# Binding a Strand Edge and Its Charged Surroundings in a DUF1698 Protein

An exposed β-strand offers backbone hydrogen bonds to any partner that can line up with it. In this bacterial DUF1698 domain-containing protein, such a strand lies among hydrophobic side chains, close to helices and loops that carry both kinds of charge. A binder has to pair with the strand and cover the nonpolar surface without leaving buried charges unsatisfied. All structures and binding outcomes here are computed, and none is measured.

Target sequence: QAQLEAKLEKGHGDLDRWRGALDALPALQPSDIDLVNGLRLDCDCDDDTRAQMRQALMGLSPWRKGPFDLFGVHVDTEWHSDWEWSRVAPHLDLKGKRVLDVGCGNGYYQWRMLGAGADMVIGVDPNWLFFCQFQAVQRYLPELPAWHLPF

Starting minibinder, 65 residues: MFDIILSVESIQTENGKYAFEIIATQWDGPDKTSKVVNMSEEYDTEEEMEAAKAEYEAEFEALAN

In the starting model, binder residues D3, I4 and L6 pair backbone to backbone with target R98, L100 and V102. The binder's third strand lies against the target helix bearing E84, R87, V88 and H91, while its own helix and the following loop reach target K65, W79, N127 and F130. Each step mutates the binder and is compared with the parent sequence, meaning the best design so far.

## The binder helix and its neighbours

Step 1 makes Y56W in the binder helix. The tyrosine rests against target K65, W79 and E84, hydrogen-bonds to E84, and makes a backbone hydrogen bond to K65. The mutation is predicted to impair binding and is dropped. No reliable bound arrangement emerges, so it is only a guess that the larger indole is hard to accommodate in this sequence.

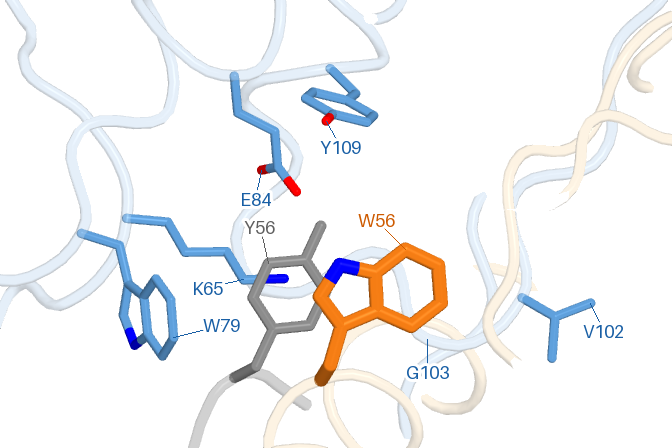
Y56W with target K65, W79, E84 and Y109, showing the old side chain in gray, the new one in orange and target residues in blue. Each close-up shows one of several predicted models, with close polar atoms joined by dashes; the text counts only contacts that most of the models share.

Step 2 makes E59R in the loop after the helix, where the glutamate only grazes target N127. Predicted affinity is lower, and E59 stays. The variant cannot be placed with confidence, and so faint an original contact does little to explain the cost of reversing the charge.

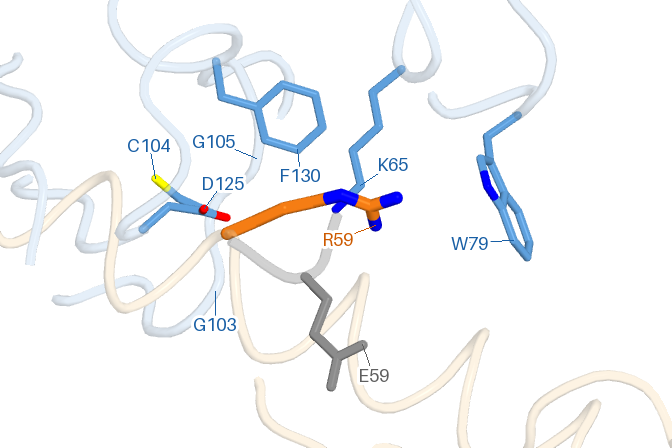
E59R with target K65, W79, D125 and F130.

Step 3 combines N38F+Y56W. Binder N38, on the third strand, hydrogen-bonds to target E84 and R87 and touches V88, while Y56 sits against target K65, W79 and E84. The pair gives a poorer predicted binder with an uncertain docking, and is discarded. Since Y56W is already unfavorable alone, this says little about the phenylalanine.

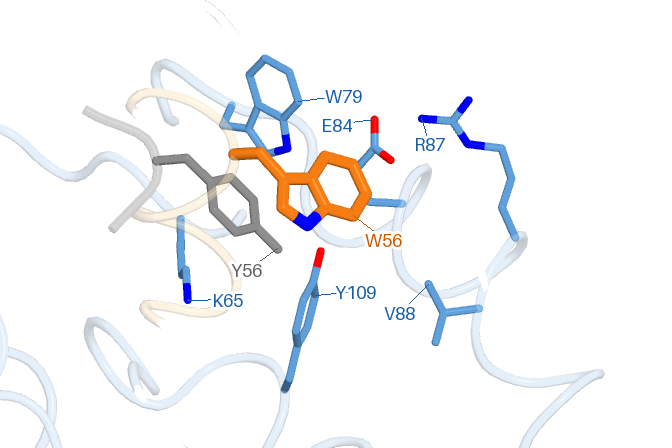
Y56W with target K65, W79, E84, R87 and V88.

Step 4 introduces F2L+Y56G+E57K. Near the binder's N-terminus, F2 covers target R98, V99, L100 and I122. Y56 has its contacts around target W79, and E57 brushes target D125 and F130. Predicted affinity is about unchanged, so the parent sequence stands.

L2 reaches only target L100, G56 has no lasting contact, and K57 skims target R64. The whole binder shifts: E55 gains a backbone hydrogen bond to target R64, K35 loses its bond to target H91, and A58 leaves target N127 and F130. The new placement may compensate for the missing aromatic rings.

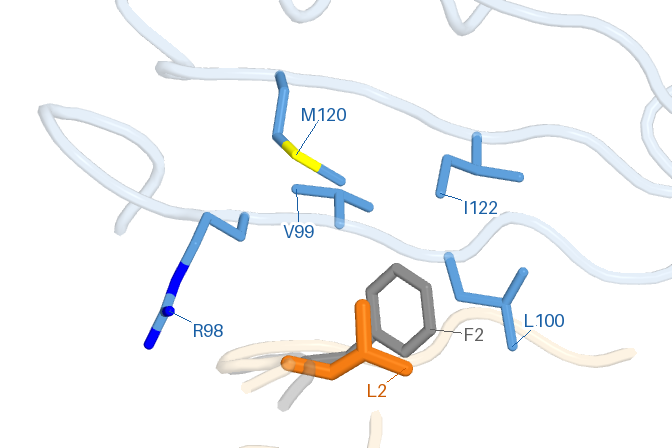
F2L with target R98, V99, L100, M120 and I122.

## The paired strand and the loop after the helix

Step 5 makes M1L+A58F+E59Q. M1 has a backbone hydrogen bond to target R98. A58 has one to target N127 and lies against F130, while E59 lightly touches target N127. The modelled interaction gets weaker, and none of the mutations is kept. Phenylalanine might crowd the space that alanine occupies, but without a dependable structure or single mutants the cause remains open.

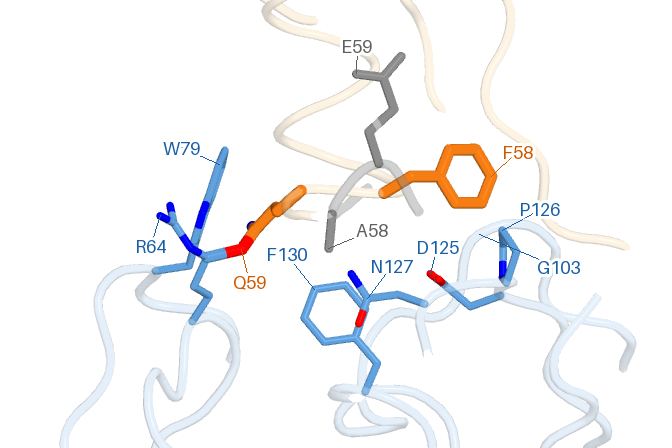
A58F and E59Q with target R64, D125, N127 and F130.

Step 6 makes L6Y+S7T+F60I. On the paired strand, L6 nestles against target L92, D101 and M113, and S7 just reaches target V102. In the loop, F60 leans on target N127. The combination is predicted to destabilize the complex and is set aside. No trustworthy pose is found. One possibility is that tyrosine's ring and hydroxyl fit poorly into the largely nonpolar space around the leucine.

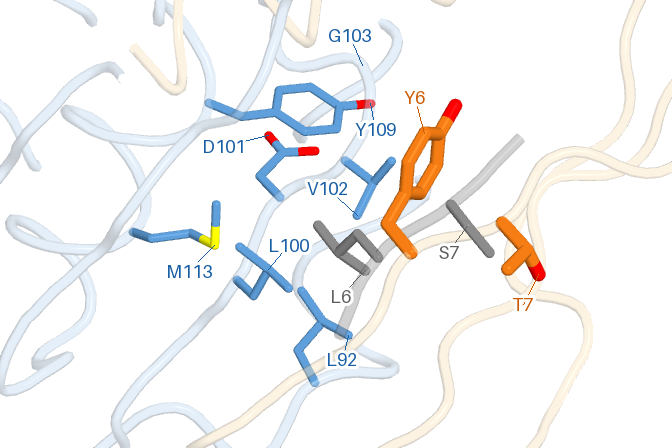
L6Y and S7T with target L92, D101, V102 and M113.

## Across the binder's sheet and helix

Step 7 makes Q26E+N38F+E57L. Q26, on the second strand, hydrogen-bonds to the backbone of target H91. N38 bonds to target E84 and R87, and E57 lies at the fringe of target D125 and F130. This set is predicted to improve binding and becomes the parent sequence.

F38 now lies against target E84 and V88, whereas E26 and L57 make only glancing contacts. Binder F2 gains contact with target M120 and D3 settles against target R98, although L6 loses target L92. Covering the helix surface with a ring plausibly repays the lost hydrogen bonds, since exposed polar groups can bond to water instead. Still, the gain belongs to the three mutations together.

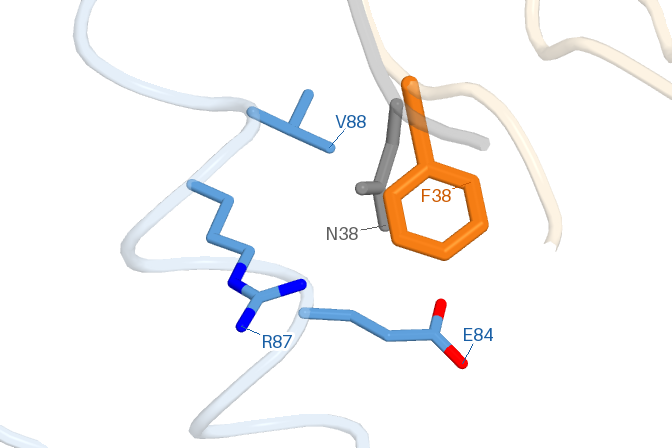
N38F with target E84, R87 and V88.

Step 8 makes I11A, farther along the first strand, where the isoleucine has no persistent contact with the target. Predicted affinity is higher, and A11 is carried forward. The alanine makes no steady contact either, so the interface does not explain this result.

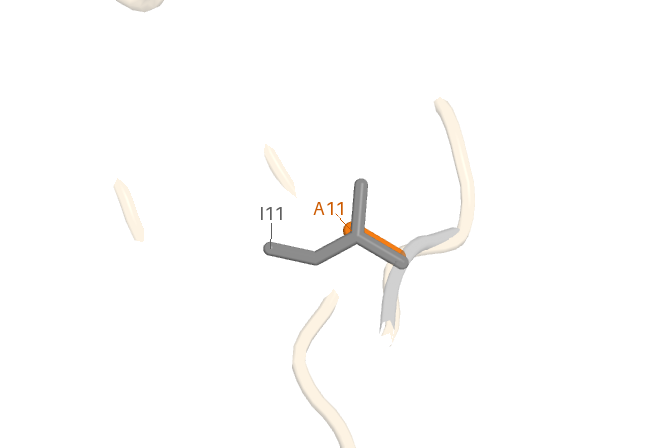
I11A, with no target residue near enough to be drawn.

Step 9 makes K35R+Y56R+L57A. K35, on the third strand, lies along target H91 and hydrogen-bonds to its backbone. Y56 contacts target W79 and E84, and L57 grazes target G103, D125 and F130. The modelled interaction gets much weaker, and the parent sequence is retained.

R35 keeps the hydrogen bond but no longer rests on target H91, and binder V37 loses target V88. R56 still touches target W79 and forms a salt bridge with E84, while A57 remains marginal. Lost packing may outweigh the new ion pair, although the blame cannot be assigned to one mutation.

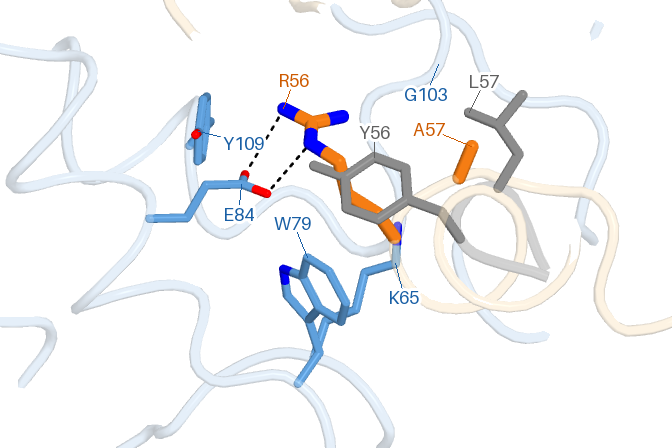
Y56R and L57A with target K65, W79, E84 and G103.

## The strand edge and the target's R64 loop

Step 10 makes I5P+E59Q. I5 sits within the paired strand against target L100, and E59 has no stable partner on the target. The variant is a far poorer predicted binder, with no credible bound pose, and is dropped. Proline is the natural suspect, because it lacks an amide hydrogen and distorts β-strands. E59Q may also contribute, as it is never tested alone.

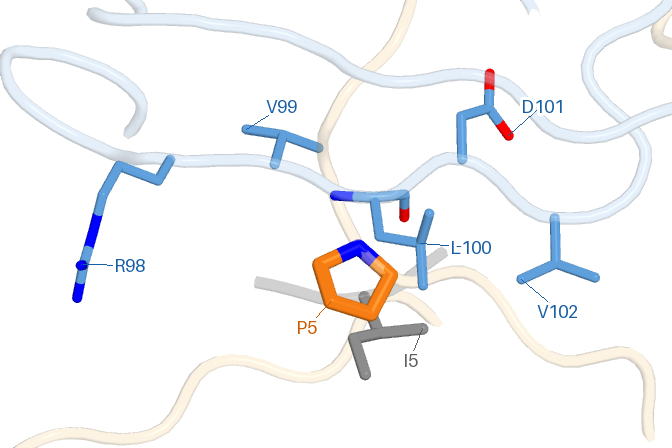
I5P with the target strand from R98 to V102.

Step 11 makes M1G+I5M+E55D. M1 bonds through the backbone to target R98, I5 touches target L100, and E55 in the helix sits near the like charge of target E78. These mutations are predicted to stabilize the complex, and all enter the parent sequence.

G1 preserves the backbone bond, which needs no side chain. The longer, flexible M5 spans target L100 and V102, and binder L6 regains target L92. D55 is still near target E78 but adds a salt bridge and a backbone hydrogen bond to target R64. Wider nonpolar coverage and the new charge pairing could both be helping.

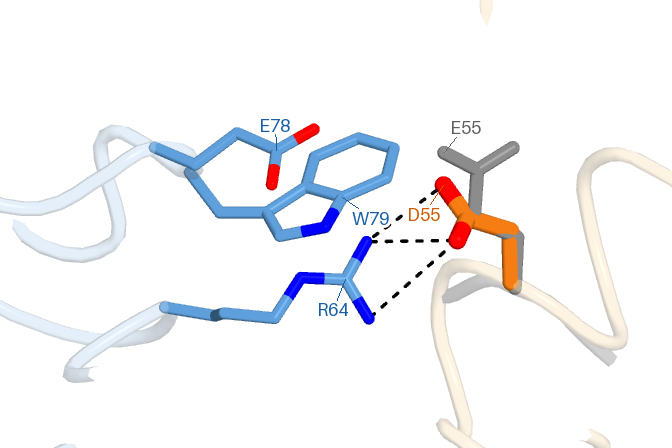
E55D with target R64, E78 and W79.

Step 12 makes S7T, at a serine that scarcely meets target V102. The modelled interaction is essentially the same, and S7 remains. Threonine, with its extra methyl group, does rest against target V102, but this small contact apparently adds too little to matter.

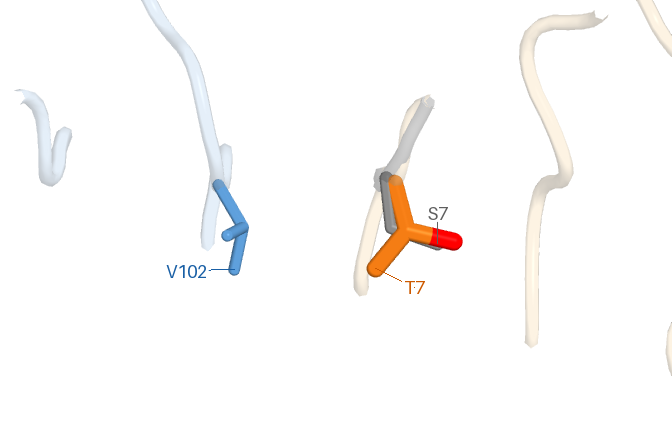
S7T with target V102.

Step 13 makes S7T+D55L+Y56H. S7 borders target V102, D55 pairs with target R64, and Y56 lies against target K65, W79 and E84. Predicted affinity is much lower, so the set is discarded.

T7 again touches target V102, and H56 preserves most of the tyrosine's interactions. L55, however, has no steady contact, binder E61 also loses a salt bridge to target R64, and L6 slips off target L92. With S7T neutral alone, the loss of acidic partners for that arginine is a likely cause, though the smaller ring at position 56 may share responsibility.

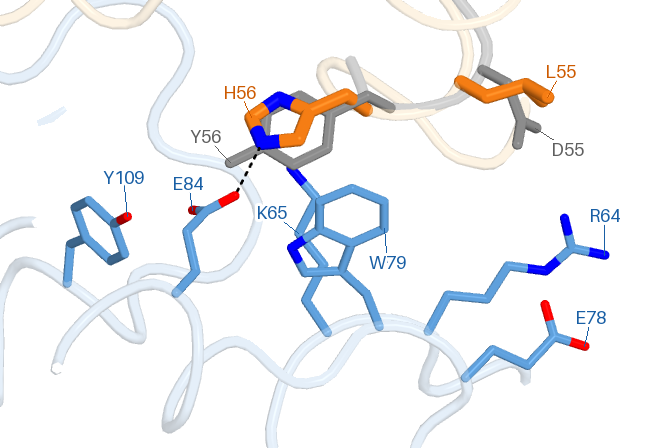
Y56H and D55L with target R64, K65, E78, W79 and E84.

Step 14 makes F20W+A58T. F20, on the second strand, has no sustained target contact, and A58 touches target F130. The result is a better predicted binder, and both mutations are carried forward.

T58 keeps the contact with target F130 and adds a hydrogen bond to target R64, while binder E61 gives up its salt bridge to that arginine. Threonine offers both a methyl and a hydroxyl, which may suit a position between a ring and a charge. W20 makes no steady contact, but an indirect contribution cannot be excluded.

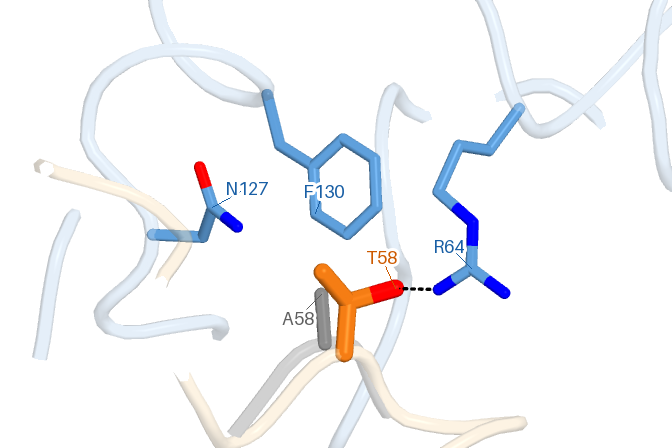
A58T with target R64, N127 and F130.

## The surface around target W79 and E84

Step 15 makes S7T+M39Q+Y56W. S7 is at the edge of target V102, M39 on the third strand has a backbone hydrogen bond to target R87, and Y56 engages target K65, W79 and E84. Predicted binding hardly changes, and the parent sequence stays.

T7 meets target V102, Q39 retains the backbone bond, and W56 reproduces the tyrosine's contacts, while L6 loses target L92. The contrast with step 1 suggests that tolerance of tryptophan depends on the surrounding sequence.

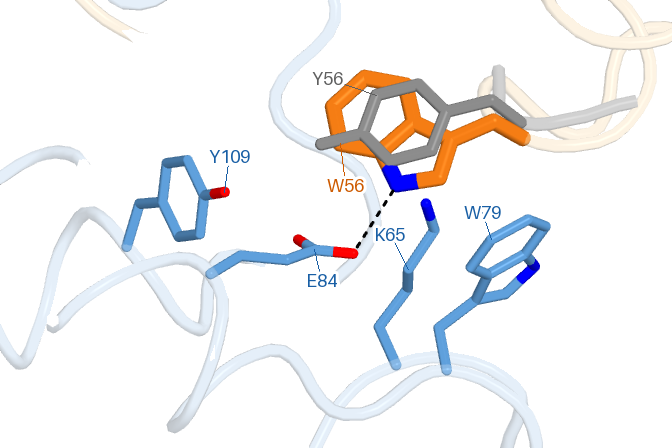
Y56W with target K65, W79, E84 and Y109.

Step 16 makes Y56R alone, replacing the ring that lies on target W79 and E84 and hydrogen-bonds to the latter. The mutation is predicted to impair binding and is not kept.

R56 forms a salt bridge with target E84 but no longer packs against it, and brings positive charge close to target K65. Binder T58 loses its bond to target R64. New contacts from binder L6, W20 and I22 do not make up the difference. Repulsion and the cost of stripping water from arginine may offset the salt bridge.

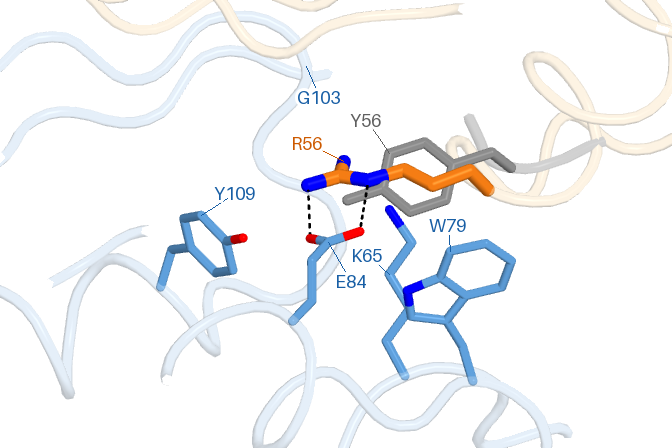
Y56R with target K65, W79, E84 and Y109.

Step 17 makes Y56W+E59R. Y56 occupies its place against target W79 and E84, while E59 has no regular target contact. The pair is predicted to destabilize the complex greatly and is rejected. There is no reliable pose to interpret, but the direction agrees with the effect of each mutation alone in the starting design.

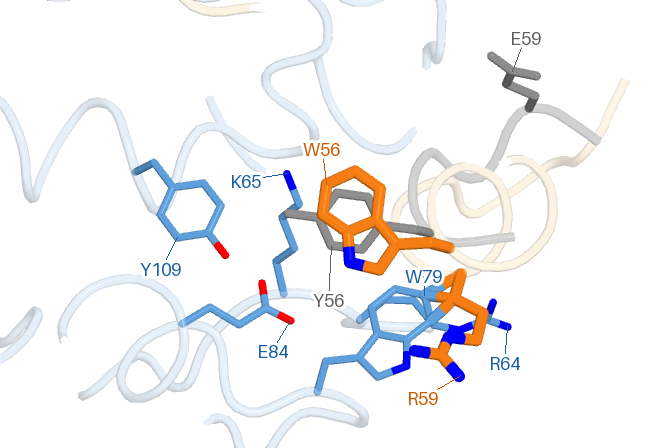
Y56W and E59R with target R64, K65, W79 and E84.

## What this target asks of a binder

The best design overall comes from step 14 and is a far better predicted binder than the start, with a confidently modelled interface. It carries M1G+I5M+I11A+F20W+Q26E+N38F+E55D+E57L+A58T.

Final sequence: GFDIMLSVESAQTENGKYAWEIIATEWDGPDKTSKVVFMSEEYDTEEEMEAAKADYLTEFEALAN

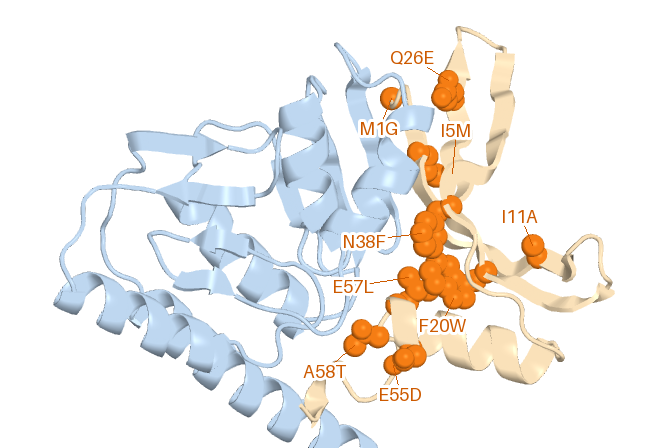
The final complex, with the target in pale blue, the binder in pale orange and side chains that differ from the start as orange spheres.

The predictions favor a regular strand through binder positions 3 to 6, paired with target R98 to V102. Nonpolar side chains at positions 2, 4, 5 and 6 cover this edge, and D3 pairs with target R98. Along the target helix, they favor K35 against target H91 and hydrophobic V37 and F38 over target V88.

Around target R64, the preferred partners are aspartate at binder position 55 and a small hydrogen-bonding threonine at 58, though both, like M5 and F38, arrive with other mutations. At position 56, no replacement tried surpasses tyrosine, whose neutral ring lies on target W79 and hydrogen-bonds to E84. Glycine and tryptophan break even there only in particular combinations.

The models argue directly against arginine at binder positions 56 and 59. On the weaker evidence of combined mutations, they also discourage proline in the paired strand, tyrosine at 6, a bulky ring at 58 and loss of the acid at 55.